# Side-chain replacements in a nanobody against a cupin domain protein

The starting design was a nanobody (VHH) modelled against a cupin type-2 domain-containing protein, where it sat across several strands and their neighbouring loops.

Target sequence: MDIHVSGSRPTRRAPKENFTGTVLQDPINMAPAPARLNASRVSFEPGARTAWHTHPLGQTLYVISGIGRVQAKGGPIREIRPGDVVWIPPNEKHWHGASPSNSMTHIAMQEALDGVYSTWMEHVTDEEYNGKVG

Starting nanobody: EVQLVESGGGLVQPGGSLRLSCAASGFDDNGVLDIGWVRRAPGKGEELVAYINTFYDHTDYADSVKGRFTISADISKNTAYLQMNSLRVEDTAVYYCAKANDLGSPEFDHWGQGTLVTVSS

Predicted structure:
């Protein structure tokens, strides 16, 4: 049994190639083989968000603070709040991030399929980000 | 631009040791190292021999090198290391340092030029 003491591992600034705005990532766990789970805590400044992307085995988000946004391609933007659980099915193109005026922090959990957790696509434009909220 | 520079290869006798280095540059200073060592022997495919992810503090090894090779990193120098002990003739290969783009996925998008390790009497 291993305990990762808080502060013993670094915060990462998320790469701009896959994120818009300031996004900070903190490690939770990467399970050793044969398990395939990884998890992180992701903090978004107001207006910050992921690029469009997919997960081959889906993704679970758990919102721990703030006010967030999530959208599946072709659907409306949905607001998410602390305690909300978002299930994104395998290969569903989507994005998530903070609301325009409030930060957001969520846990993200996904499984690898043959070593792949995610497929990253184009950035979410300001026009898309500010689209219809349902 | 991400650049990876390997060093430390050479000729060594069976049972000997070498330490390879991979100096990385051209990425964010709040950086995490997500580095694999991949080897290719003449006429053979690629083998991921060791992997380190300093974000999760995670390492993984190919069965062929477990107990003999150790991967490590020095974040302050943006450098990953492969300590290769108890070397065998079958470890002879060109060793490439590779950097992953997505944390936890050993899908490599940047590669070094390789360093030759020759193990022979």
């Amino acid at each position: 049994m291993d305990i990762h003491v808080s502060g013993s591992r670094p915060t990462r600034r998320a790469p701009k190639e896959n994120f818009t705005g300031t996004v900070l990532q903190d490690p939770i766990n990467m399970a050793p083989a044969p398990a395939r789970l990884n998890a992180s805590r992701v903090s978004f400044e107001p207006g910050a968000r992921t690029a469009w992307h997919t997960h081959p085995l889906g993704q679970t988000l758990y919102v721990i603070s703030g006010i967030g946004r999530v959208q599946a391609k072709g659907g409306p933007i949905r607001e998410i709040r602390p305690g909300d659980v978002v299930w994104i099915p395998p290969n569903e193109k989507h994005w998530h991030g903070a609301s325009p005026s409030n930060s957001m922090t969520h846990i993200a959990m996904q499984e690898a399929l043959d070593g792949v957790y995610s497929t990253w696509m184009e950035h979410v434009t300001d026009e898309e980000y500010n689209g219809k909220v349902g | 631009e991400v650049q990876l520079v390997e060093s430390g290869g050479g000729l060594v006798q069976p049972g000997g040791s070498l330490r390879l280095s991979c100096a990385a540059s051209g990425f964010d200073d709040n950086g995490v190292l997500d580095i694999g060592w991949v080897r290719r022997a003449p006429g053979k495919g690629e083998e991921l021999v060791a992997y380190i992810n300093t974000f999760y503090d995670h390492t993984d090894y190919a069965d062929s090198v477990k107990g003999r090779f150790t991967i490590s990193a020095d974040i302050s120098k943006n450098t990953a290391y492969l300590q290769m002990n108890s070397l065998r003739v079958e470890d002879t290969a060109v060793y490439y340092c590779a950097k992953a783009n997505d944390l936890g996925s050993p899908e490599f998008d940047h590669w070094g030029q390789g360093t030759l390790v020759t193990v022979s009497s």

Residues are numbered sequentially along each chain, not by an antibody scheme. Every structure and outcome here was computed, and none was measured in an experiment.

The binder's CDR2 loop lay on the strands, with F55 and Y56 both against target P27 and H58 against target M30. From CDR1, N30 hydrogen-bonded to the backbone of target T11, and V32 rested on target R12. In CDR3, L103 touched the same arginine, while D102, S105 and E107 met the target stretch from G115 to W120. Binder N101 hydrogen-bonded to target E17, which also lay near the like charge of binder D109. This was the first working design, the term used for the best design at any point.

## 1. F55V and H58L

Binder F55 lay against target R12, Q25, D26, P27 and S40, and binder H58 against target M30. With valine and leucine in their places, the variant scored far below the working design. No reliable pose emerged, so the new contacts were unknown. Smaller aliphatic side chains probably could not cover the surface the rings had covered, although the two effects could not be separated.

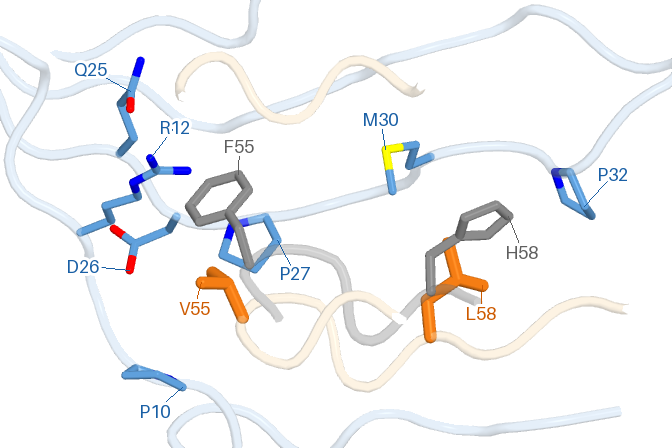
F55V and H58L near target R12, Q25, P27 and M30, with old side chains in gray, new ones in orange and target residues in blue. These views use one predicted model apiece and draw its polar contacts as dashes; some don't hold up in repeat predictions, and the text doesn't count them.

## 2. G104T

Threonine replaced binder G104, which only grazed target M30, N38 and Y117. Predicted binding was about the same, and glycine stayed. T104 made a backbone hydrogen bond to target N38, and binder V32 and H58 gained contacts, while binder F55 and Y56 lost some packing. The gains and losses may have cancelled.

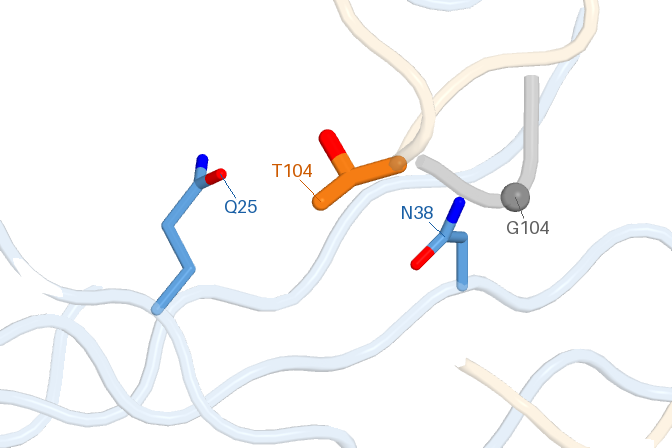
G104T beside target Q25 and N38, with the old binder laid onto the new pose.

## 3. Y56F

Binder Y56 nestled among target P27, N29, M30, N38 and A39 and hydrogen-bonded to the A39 backbone. Phenylalanine, which lacks the hydroxyl, scored level with tyrosine and was not adopted. F56 kept the packing without the hydrogen bond, suggesting that the ring mattered more than the hydroxyl in this background.

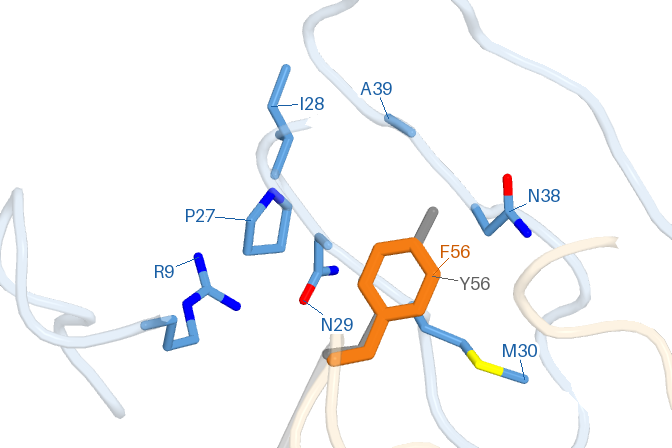
Y56F among target P27, N29, M30, N38 and A39.

## 4. Y56M and G104H

This variant put methionine in place of binder Y56, on the patch around target P27 and A39, and histidine in place of binder G104, near target N38. It was predicted to bind far more weakly and gave no dependable pose. Losing the flat ring, adding bulk at 104, or both could have been responsible.

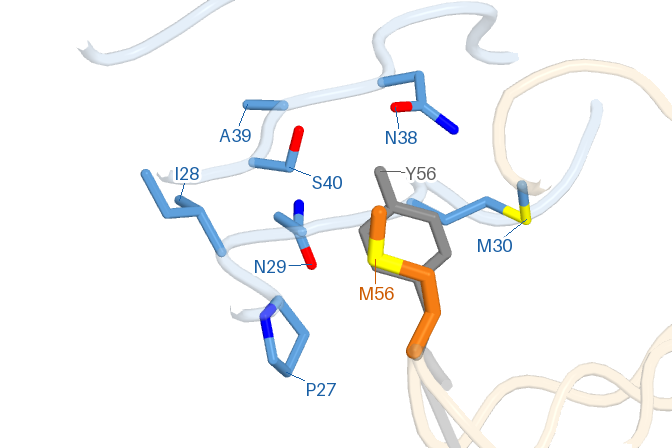
Y56M with target P27, M30, N38 and A39.

## 5. P106Q

Binder P106, in faint contact with target G115, became glutamine. The variant scored above the start and became the working design. The Q106 backbone hydrogen-bonded to that of target G115. Farther away, binder D28 bonded to the backbone of target K16, and binder D29 met target R12. Proline has no backbone NH and restricts a loop's shape, so removing it plausibly let the two main chains pair.

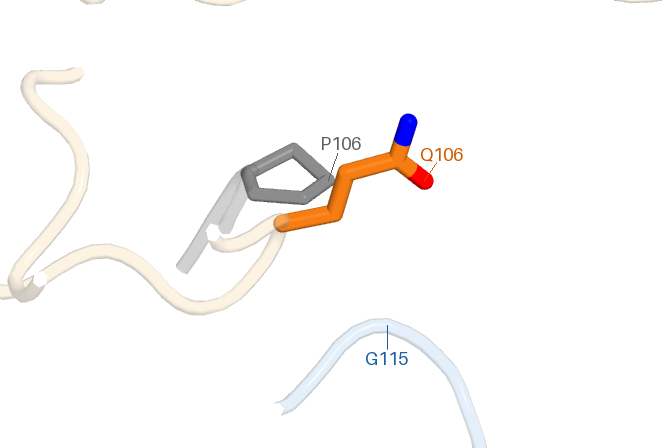
P106Q beside target G115.

## 6. D28N

Binder D28 touched target P15 and hydrogen-bonded to the backbone of target K16. Exchanging it for neutral asparagine was expected neither to help nor to hurt, and aspartate remained. N28 had no lasting contact, and binder D29 left target R12, but binder D109 also no longer sat near the like charge of target E17. Either the lost contacts were worth little or reduced repulsion offset them.

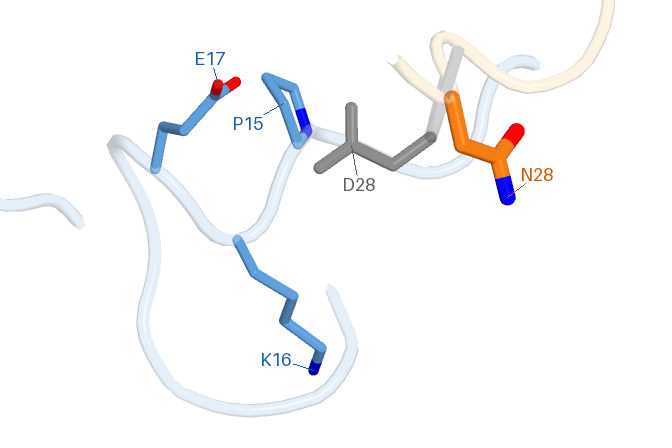
D28N near target P15, K16 and E17.

## 7. Q106I and E107A

Binder Q106, paired with the backbone of target G115, became isoleucine, while binder E107, resting on target V116, became alanine. The variant was predicted to bind more tightly, and both replacements were carried forward.

I106 kept the backbone bond and added packing against target G115, whereas A107 only brushed the target. Binder D102 traded a hydrogen bond to target S118 for packing, and binder D29 lost its packing and salt bridge with target R12. Beta-branched isoleucine favors an extended backbone, which may have suited the pairing, but removing the glutamate could also have contributed.

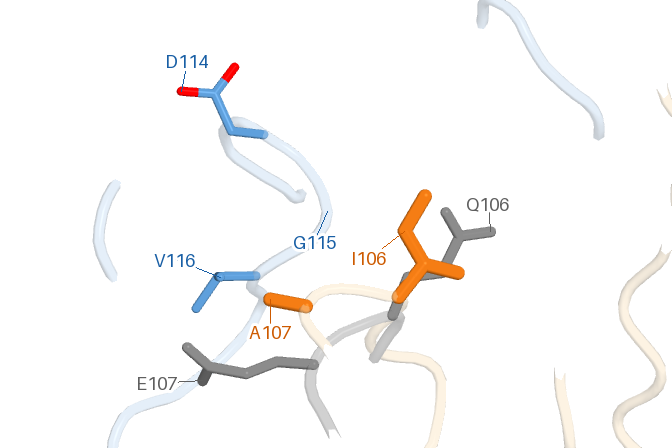
Q106I and E107A beside target D114, G115 and V116.

## 8. N53Y and L103D

Tyrosine replaced binder N53, which scarcely reached target M30, and aspartate replaced binder L103, which leaned on target R12. Together they were expected to hurt greatly. The pose shifted, with Y53 now against target R12 and D103 holding no stable contact. Binder D28, D57 and D102 lost contacts too. The bulky tyrosine may have displaced the binder, or the short aspartate may have failed to stand in for leucine.

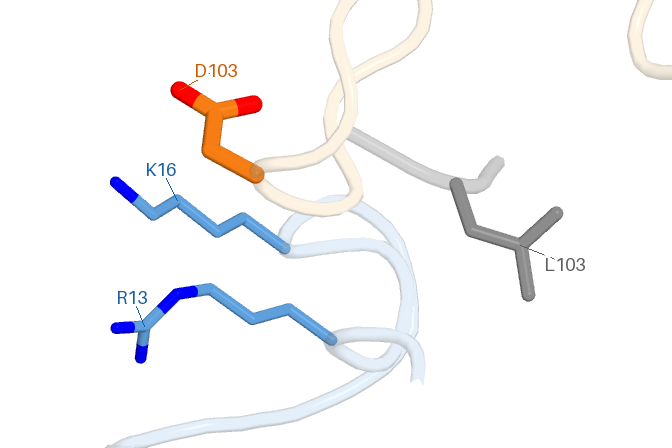
L103D near target R13 and K16, with the old binder laid onto the new pose.

## 9. L103E

Binder L103, against target R12, was next changed alone to glutamate. The variant scored about the same as the working design, which kept leucine. E103 formed a salt bridge with that arginine. Binder D102 and S105 gained bonds to the backbone of target Y117, while binder Y56 lost its bond to target A39 and binder D57 left target R9. Arginine offers both an aliphatic stem and a charged tip, which may explain why either partner served.

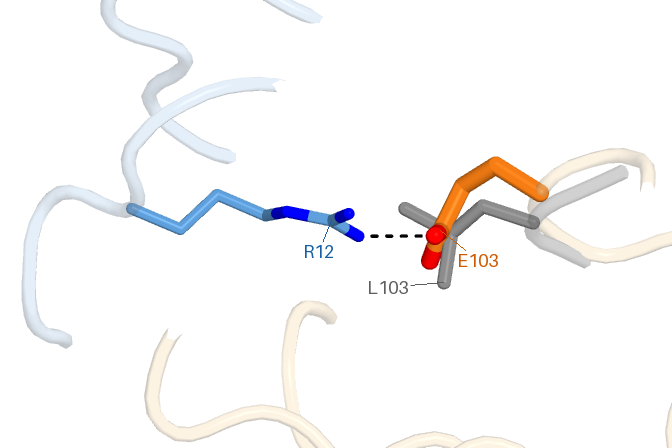
L103E beside target R12.

## 10. G104M

Methionine took the place of binder G104, now only skimming target M30 and Y117. Predicted binding weakened. M104 settled against target N38 and Y117, and new polar contacts appeared elsewhere. However, binder D28 left target P15, binder Y56 lost packing on target A39, and binder D102 lost its bond to the target S118 backbone. Making room for the long side chain probably disturbed more useful contacts.

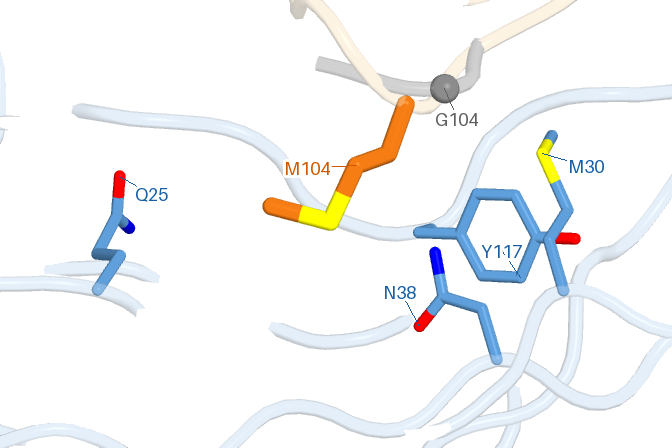
G104M among target Q25, M30, N38 and Y117.

## 11. G104D

The same glycine, close to target M30 and Y117, became aspartate. This variant scored below the working design. D104 touched target N38 and Y117 and hydrogen-bonded to N38, but binder Y56 lost its packing on that asparagine and its bond to target A39. Since threonine had been tolerated, the site did not strictly require glycine, yet side chains there seemed to gain contacts at their neighbours' expense.

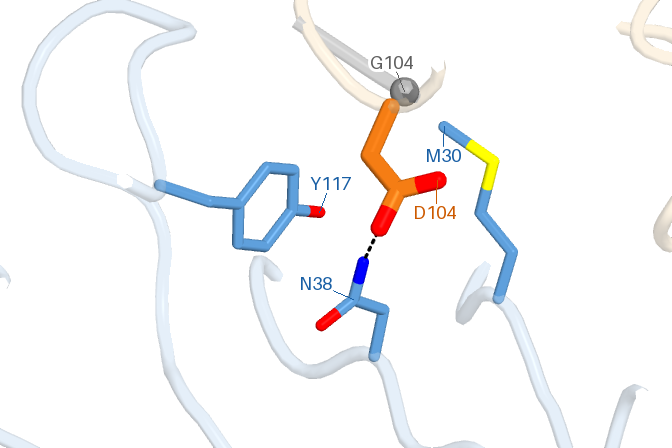
G104D among target M30, N38 and Y117.

## 12. N30G

In the working design, binder N30 lay against target R13 and hydrogen-bonded to its backbone. Replacing it with glycine was expected to help, and the variant became the working design. G30 bonded to target R13 backbone to backbone. Binder D29 gained a backbone hydrogen bond and a salt bridge with target R12, although binder D28 left target P15. Glycine's small size and conformational freedom probably let CDR1 fit closely along this target loop.

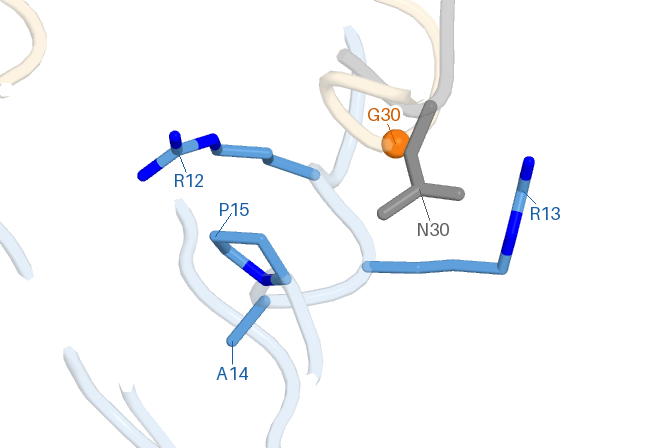
N30G alongside target R12, R13, A14 and P15.

## 13. Y56F and I106Q

Phenylalanine replaced binder Y56, which covered its patch on the strands and bonded to target R9 and A39. Binder I106, against target G115, returned to glutamine. The variant scored far below the working design.

F56 lost its contacts with target R9 and A39, and Q106 kept the backbone bond to target G115 without the packing. Y56F alone had been neutral in the starting design, so the drop could have reflected the loss of isoleucine, a greater need for tyrosine in this background, or the combination.

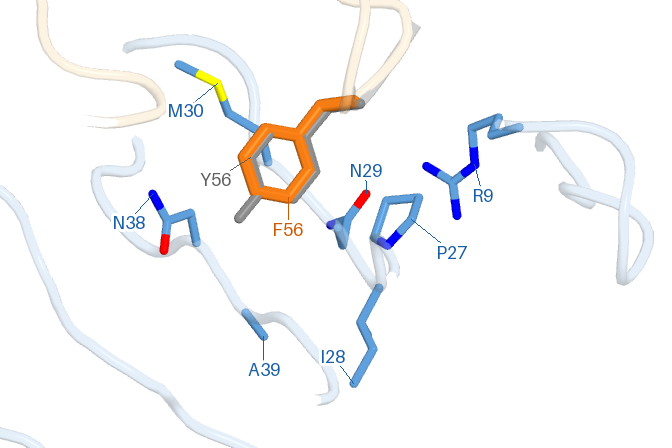
Y56F with target R9, P27, M30, N38 and A39.

## 14. D102R

Binder D102 fitted against target S118 and W120, hydrogen-bonding to the serine's backbone and to the tryptophan. With arginine there, the nanobody was predicted to bind far more weakly. R102 made only glancing contact with target W120, and binder Y56 lost packing on target A39. The site apparently suited a short hydrogen-bond acceptor, a role that a long, positive donor could not fill.

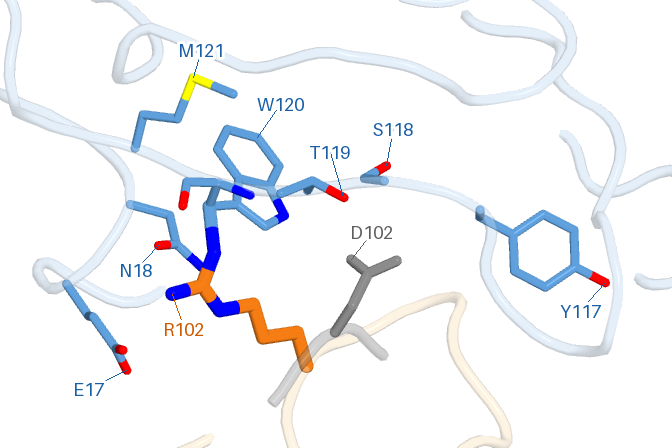
D102R near target E17, Y117, S118 and W120.

## 15. G30E

Glutamate replaced binder G30, whose backbone paired with that of target R13. The replacement was expected to hurt. E30 found no consistent partner, and binder D29 lost its backbone bond to target R12, though binder D28 regained target P15 and K16. Glycine had now outscored both asparagine and glutamate, supporting the idea that main-chain fit mattered most here.

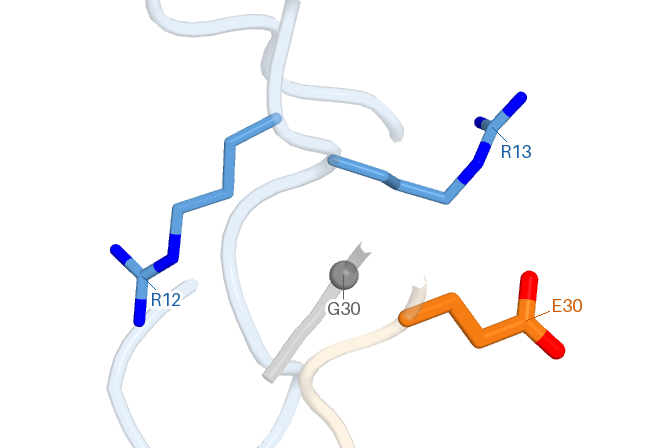
G30E beside target R12 and R13.

## 16. A100S

Binder A100, which had no regular contact with the target, became serine. Predicted binding was essentially unchanged, and alanine was retained. S100 did not engage the target either, so its hydroxyl presumably added nothing to the interface.

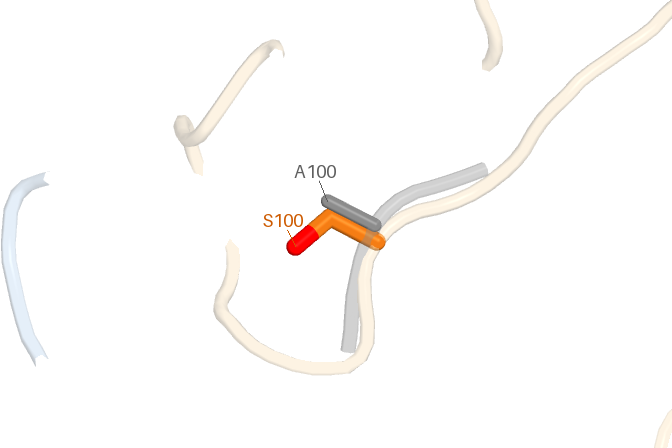
A100S, with no target residue close enough to be drawn.

## 17. Y51R

Arginine replaced binder Y51, which lightly touched target M30. The variant scored below the working design. R51 made no persistent contact. Binder V32 and N101 gained interactions, but binder D29 lost its backbone bond to target R12, and binder Y56 lost contacts with target R9 and N38. The tyrosine may have supported the binding loops from behind.

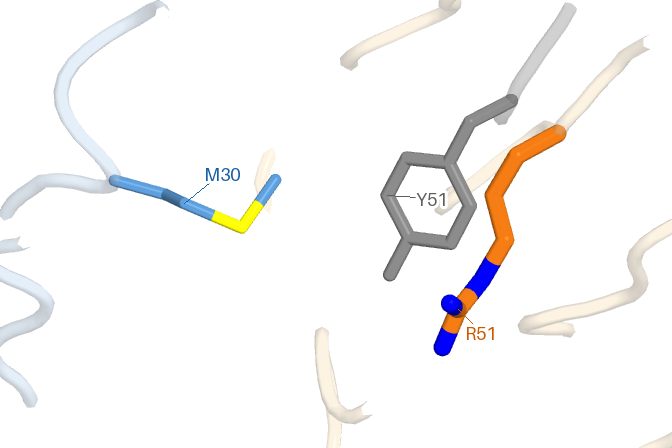
Y51R near target M30.

## 18. G31R

Binder G31, at the edge of contact with target R13, became arginine. The nanobody was predicted to bind more weakly. R31 gained no stable partner, and the backbone bonds from binder D29 and G30 to target R12 and R13 disappeared. The loop may have needed glycine's flexibility, or the added positive charge may have been unwelcome near the target's arginines.

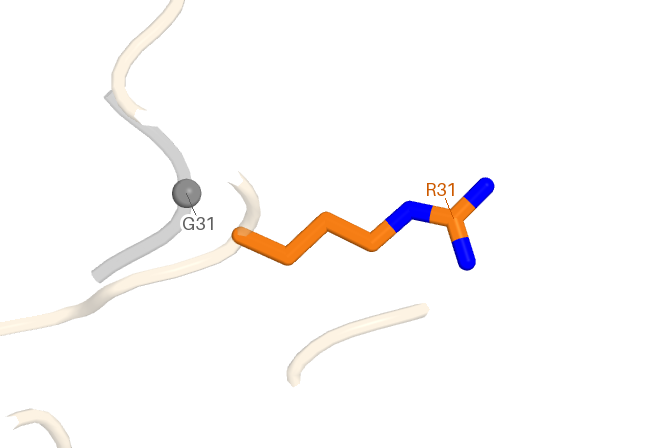
G31R, with no target residue near enough to be shown.

## The best design and what the target favored

Variant 12 was the best overall. It carried N30G, P106I and E107A relative to the start and was predicted to bind far more tightly, with a confidently modelled interface.

Final nanobody: EVQLVESGGGLVQPGGSLRLSCAASGFDDGGVLDIGWVRRAPGKGEELVAYINTFYDHTDYADSVKGRFTISADISKNTAYLQMNSLRVEDTAVYYCAKANDLGSIAFDHWGQGTLVTVSS

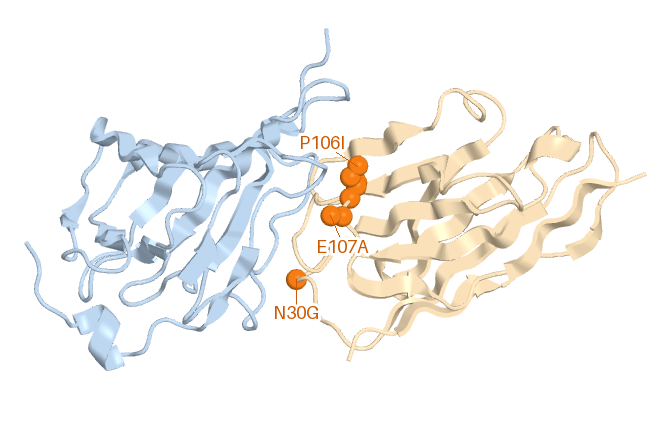
The whole final complex, with the target in pale blue, the binder in pale orange and the side chains that differ from the start as orange spheres.

On the target's strands around P27, the predictions favored aromatic rings at binder positions 55 and 56, with H58 alongside, although these rings were only removed in paired replacements. At target S118 and W120, they favored the short, acidic binder D102. Against target R12, binder position 103 accepted leucine or glutamate.

Along the target's loops, the predictions favored backbone pairing. Glycines at binder 30 and 31 appeared to let CDR1 follow target R12 and R13, with binder D29 supplying a salt bridge. Beside target G115, the best combination tried was isoleucine at binder 106 with alanine at 107.

In the binder, the predictions argued against proline at 106, arginine at 31, 51 or 102, glutamate at 30, and methionine or aspartate at 104, where new contacts came at the cost of existing ones.